A nanobody against a pyridoxamine 5'-phosphate oxidase-related protein

The target was a pyridoxamine 5'-phosphate oxidase-related FMN-binding protein from Sphingobacteriaceae. Its binding site lay mainly on beta strands and neighboring loops, where aromatic and aliphatic side chains sat among charged ones.

Target sequence: MENNHDSSVENLKGQEAIEKLNTLVEKAKTCFFCTGIKTGIPANAIPMTALEVDDRGNIWFISKKDSTKNKDIEQDPFTHLFFQGSTYSNFLSVYGISEIIIDQNKLDKLWDSSFNTWFESKEDPNITLIKLIPSEAHYWESKNGHLITLAQIALSGFLGEANDVGREGDLEI

The binder was a nanobody of 115 residues, which started as: QVQLQESGGGLVQAGGSLRLSCAVSGITVSRAIMYWYRQAPGKQRELVAIIVNEIETIYADSAKGRFTISRDNTKNTVYLQMDNLKPEDTAVYYCNARRRLAEYWGQGTQVTVSS

Residues are numbered sequentially along each chain, not by an antibody scheme. All structures and changes in binding came from prediction, and none was measured.

In the starting model, the binder's CDR1 laid I33 against target F78 and S135. In CDR2, V52 and I58 shared target I133, N53 and E54 hydrogen-bonded to the target backbone, and E56 paired with target R56. In CDR3, R98 rested on target F78, while R99 and R100 formed salt bridges with target E136. Each round altered the parent sequence, meaning the best design up to that point, and was judged against it.

Round 1 made the substitution I33W in CDR1, and its predicted effect was strongly unfavorable for binding. Isoleucine had fitted against target F78 and S135, but with tryptophan the binder could not be placed reliably. The indole ring was probably too bulky for that space, and the parent sequence was kept.

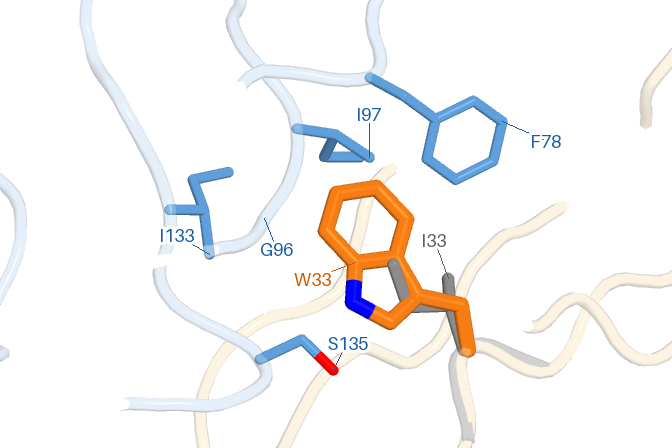
I33W laid onto the earlier pose near target F78, I97 and S135, with the old side chain gray, the new one orange and target residues blue. Each close-up shows one of several predicted models, with close polar atoms joined by dashes; the text follows the consensus of the predictions, so the two can differ.

Round 2 tried V52I in CDR2, which was computed to be severely destabilizing for binding. Valine had touched target I97, I133 and S135, whereas the variant yielded no trustworthy complex and was dropped. Isoleucine is also hydrophobic and beta-branched but is one carbon larger, which suggested a very close fit at this position.

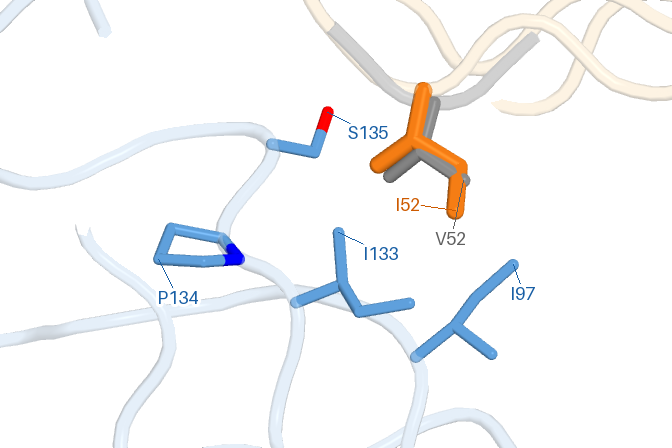
V52I beside target I97, I133, P134 and S135.

Round 3 combined Y35L in CDR1 with R98Q in CDR3, and predicted binding went up. Tyrosine had only grazed target F78 and I97, while the smaller leucine settled against the F78 ring. Glutamine preserved the arginine's contact with F78 and added hydrogen bonds to target K38 and Y95; a neutral amide plausibly suited the neighborhood of a lysine better than another positive charge did.

The binder also shifted. Its R31 and E56 gained salt bridges to target E172 and K131 respectively, although E56 drew near the like-charged target E99, and binder N53 and E54 lost their bonds to the target backbone. This round could not apportion the credit, and both substitutions entered the parent sequence.

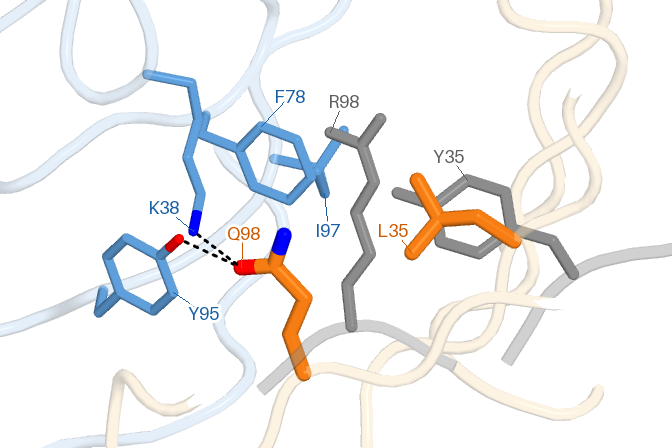
Y35L and R98Q with target K38, F78, Y95 and I97.

In round 4, adding I33E to CDR1 was predicted to make binding much weaker. Isoleucine now lay against target F78, I97 and S135, and glutamate left no dependable binding geometry. The likely cost was that of stripping water from a carboxylate on a largely nonpolar patch. The substitution was discarded.

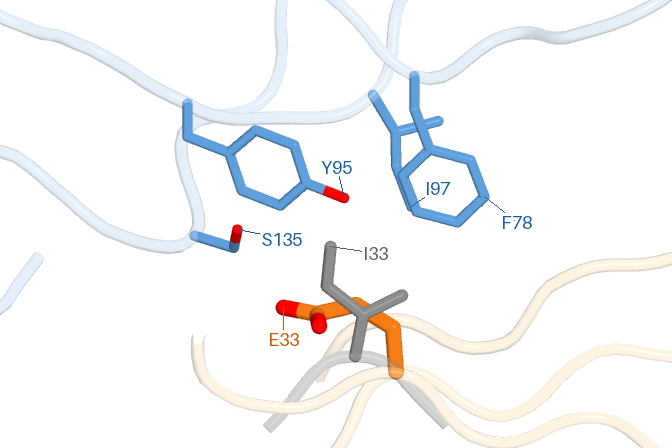
I33E among target F78, Y95, I97 and S135.

Round 5 placed V52W in CDR2, and modelled affinity decreased sharply relative to the parent sequence. Valine had rested on target I97 and I133, but no convincing arrangement emerged for tryptophan. As with isoleucine, a larger side chain appeared to have nowhere to go, and valine stayed.

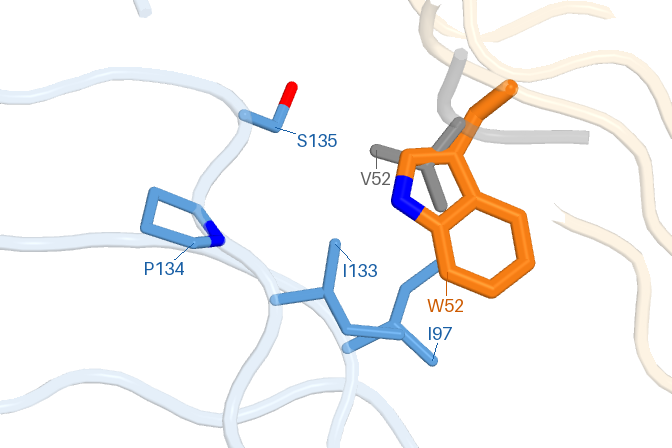
V52W beside target I97, I133, P134 and S135.

When E54A was applied to CDR2 in round 6, binding was predicted to go up. Glutamate had held no stable contact since the binder shifted, whereas alanine restored the main-chain hydrogen bond to target I173. Nearby, binder N53 regained its bond to the backbone of target P134, and the V52 backbone bonded to target S135. Binder R31 added a salt bridge to target D170, while E56 lost both its approach to target E99 and its bridge to K131. A small, uncharged residue seemed to let the loop seat its backbone on the target. E54A was carried forward.

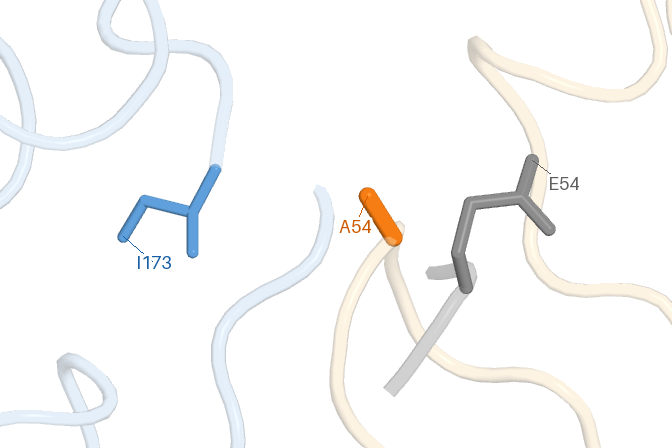
E54A near target I173, with the old binder laid onto the new pose.

Round 7 introduced I33M in CDR1, with a computed effect that was favorable for binding. Methionine touched the same target residues as isoleucine had: F78, Y95, I97 and S135. Elsewhere, binder E103 gained a salt bridge to target K38, Q98 lost its bond to that lysine, and R99 parted from target E136. These contacts did not clearly explain the gain. A flexible, unbranched, nonpolar chain may have followed the surface better, without the bulk of tryptophan or the charge of glutamate. I33M joined the parent sequence.

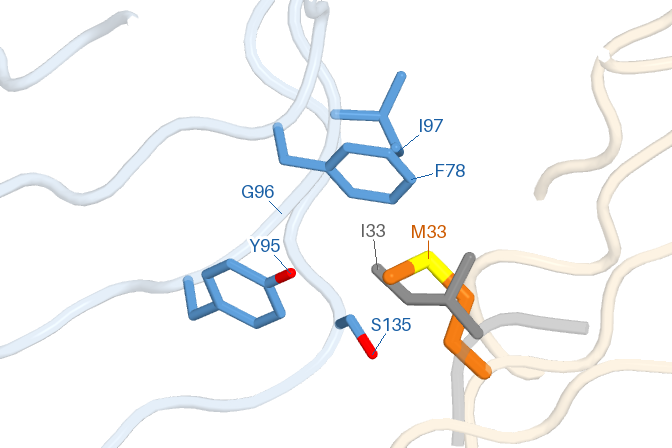
I33M among target F78, Y95, I97 and S135.

Round 8 paired I58S in CDR2 with L101H in CDR3, and the predicted verdict was neutral for binding. Serine exchanged isoleucine's packing against target I97, E99 and I133 for a hydrogen bond to E99, perhaps an even trade. Leucine had merely brushed target H80 and E136, so little was lost when histidine found no lasting partner. Neither substitution was retained.

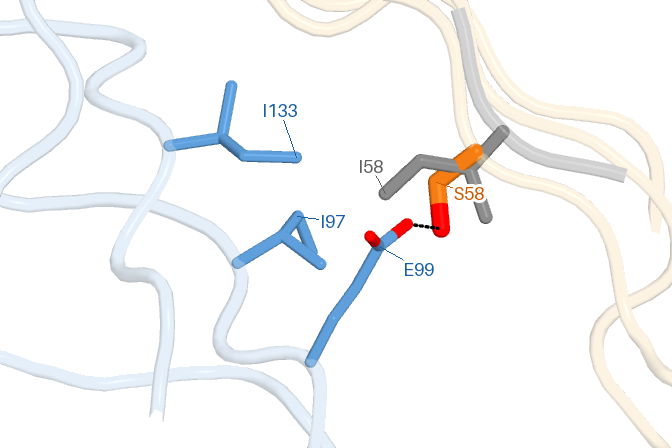
I58S beside target I97, E99 and I133.

Round 9 brought A54Y in CDR2 together with L101Y in CDR3, and predicted binding went down steeply. Y54 lost the main-chain bond to target I173 and scarcely reached that residue. Y101 did lie against target Y95 and E136, and new salt bridges formed to target K131 and E172. However, binder M33 came away from target Y95 and S135, and V52 lost its backbone bond to S135. The added contacts apparently could not repay these losses, though neither tyrosine could be blamed alone. Both were set aside.

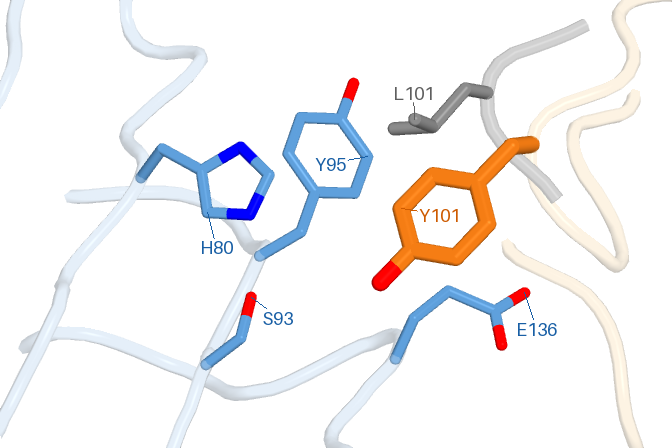
L101Y with target H80, S93, Y95 and E136.

In round 10, the CDR3 reversion Q98R was predicted to make binding weaker. Arginine leaned on target F78 but gave up glutamine's hydrogen bond to target Y95. Binder E103 also lost its salt bridge to target K38, although R99 recovered one to target E136. This single change supported a contribution from glutamine itself, while leaving that of Y35L unresolved. Q98 was kept.

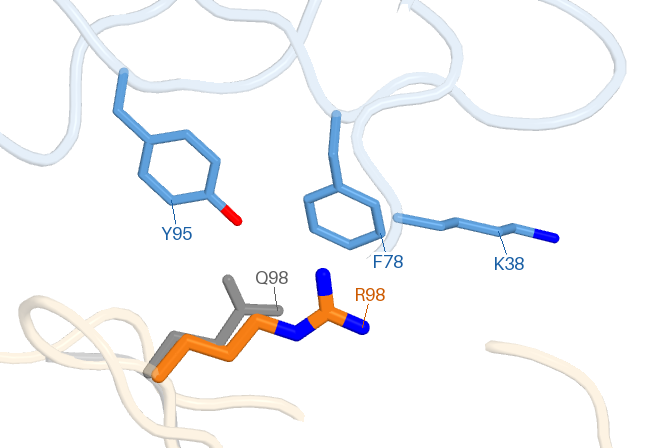
Q98R near target K38, F78 and Y95.

Round 11 made L35M in CDR1 and I50V in CDR2, and computed affinity roughly matched that of the parent sequence. Methionine still met target F78 and valine still met target I97, though binder V52 lost touch with I97. Both positions seemed to tolerate these conservative hydrophobic exchanges, but the pair was not adopted.

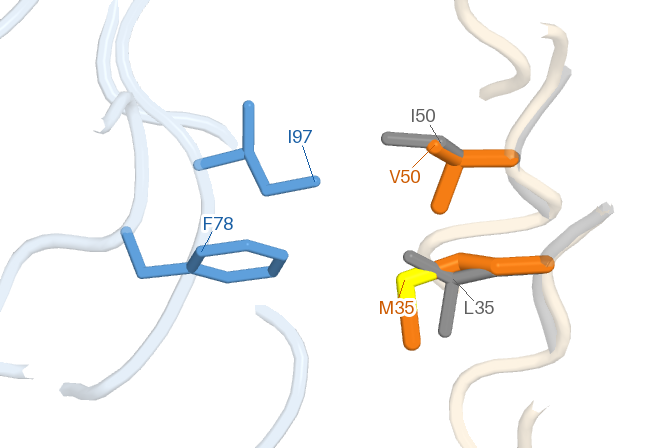
L35M and I50V beside target F78 and I97.

With I50V and I58L applied to CDR2 in round 12, binding was predicted to stay about flat. Valine again held target I97 while binder V52 lost it, and leucine covered target I97, E99 and I133 as isoleucine had. The exact branching at position 58 appeared to matter little, and the parent sequence stood.

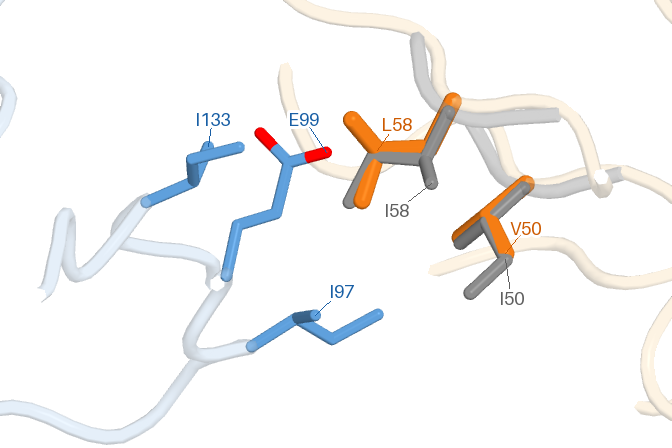
I50V and I58L with target I97, E99 and I133.

Round 13 combined I50L and A54V, both in CDR2, and the modelled effect was unfavorable for binding. Leucine maintained the contact with target I97. Valine pressed against target I173 in place of alanine's main-chain hydrogen bond, and binder I55 lost its own contact with I173. This agreed with a preference for a small residue at position 54, although a cost from I50L could not be excluded. The pair was dropped.

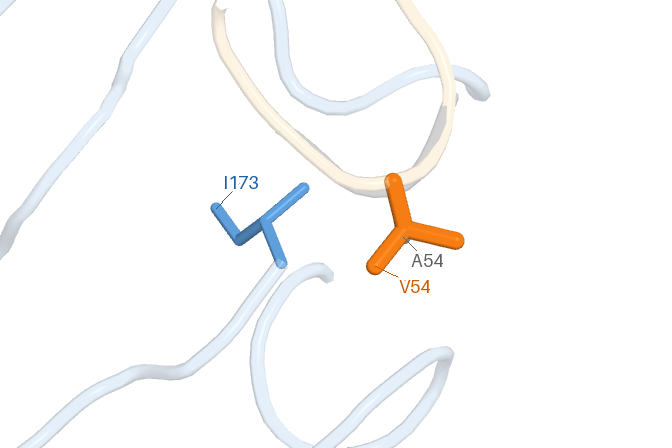
A54V beside target I173.

Round 14 tested I55Y in CDR2, which was computed to be about neutral for binding. Tyrosine kept the backbone hydrogen bond to target R56 and the packing against R56 and I173, and it also reached target I18. Binder E56 gained a salt bridge to target K131, but V52 lost its backbone bond to target S135. Gains and losses may have cancelled, and isoleucine remained.

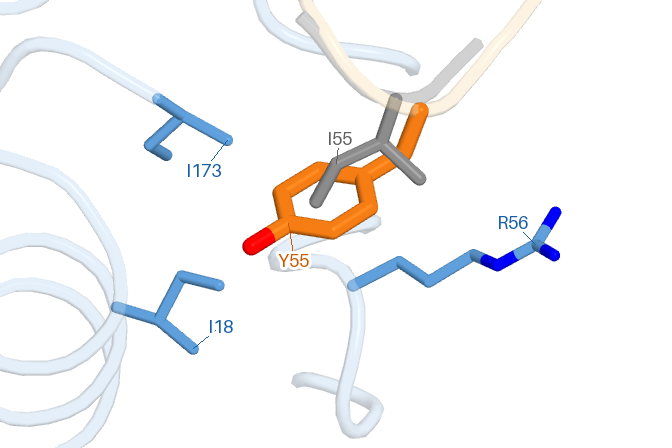
I55Y with target I18, R56 and I173.

Round 15 made E56Y in CDR2, and predicted binding fell. Tyrosine still hydrogen-bonded to target N58 and lay against N58 and I133, but it replaced the salt bridge to target R56 with simple packing. The loop also lost the backbone bonds from A54 to target I173 and from I55 to target R56, along with the contact between N53 and target I173. The charge pair had probably helped to hold this whole stretch in place, and glutamate was retained.

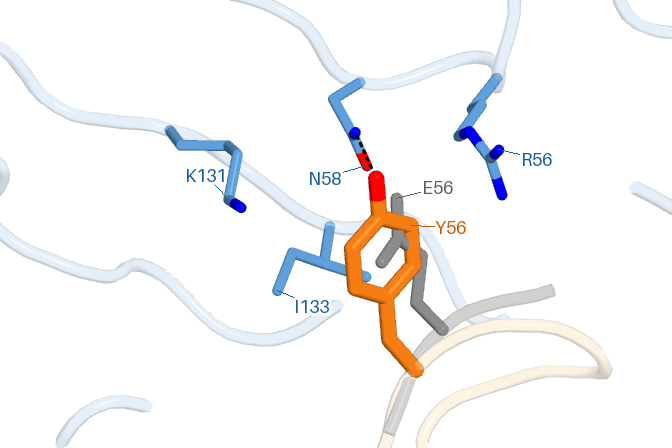
E56Y among target R56, N58, K131 and I133.

The best design was therefore the parent sequence established in round 7, carrying I33M, Y35L, E54A and R98Q. It was predicted to bind far better than the starting nanobody, and its interface was modelled with confidence.

Final sequence: QVQLQESGGGLVQAGGSLRLSCAVSGITVSRAMMLWYRQAPGKQRELVAIIVNAIETIYADSAKGRFTISRDNTKNTVYLQMDNLKPEDTAVYYCNAQRRLAEYWGQGTQVTVSS

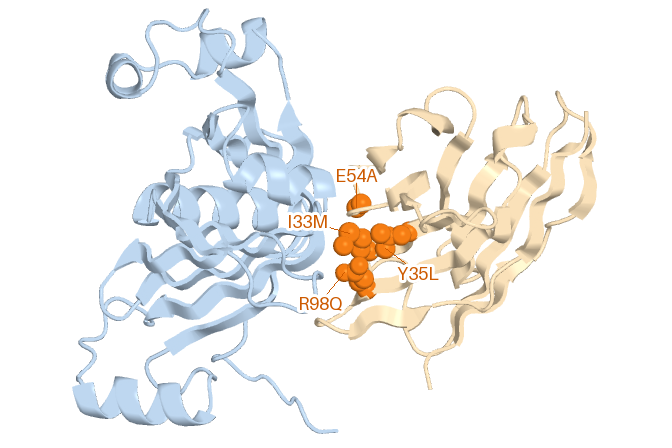
The whole final complex, with the target pale blue, the binder pale orange and the side chains that differ from the start as orange spheres.

Overall, the predictions favored a binder that covered target F78, Y95, I97 and I133 with nonpolar side chains of closely matched size. Methionine served best of the residues tried at binder position 33, and valine at 52. Positions 35, 50 and 58 were more forgiving, accepting similar hydrophobic residues in paired substitutions, and even serine at 58. Around this patch, the models favored a small alanine at 54, which allowed a main-chain bond to target I173, an acidic residue at 56 facing target R56, and a neutral amide at 98 bonded to target Y95. Salt bridges from binder R31, R100 and E103 to target E172, D170 and K38, respectively, completed the interface.

The predictions argued against a bulky ring or a negative charge at binder position 33, enlargement at 52, tyrosine at 56, arginine at 98 and, less certainly, anything larger than alanine at 54. Variants with extra aromatic contacts at 55 or 101 brought no predicted gain. Close fit and an intact set of CDR2 backbone hydrogen bonds appeared to count for more than a wider footprint.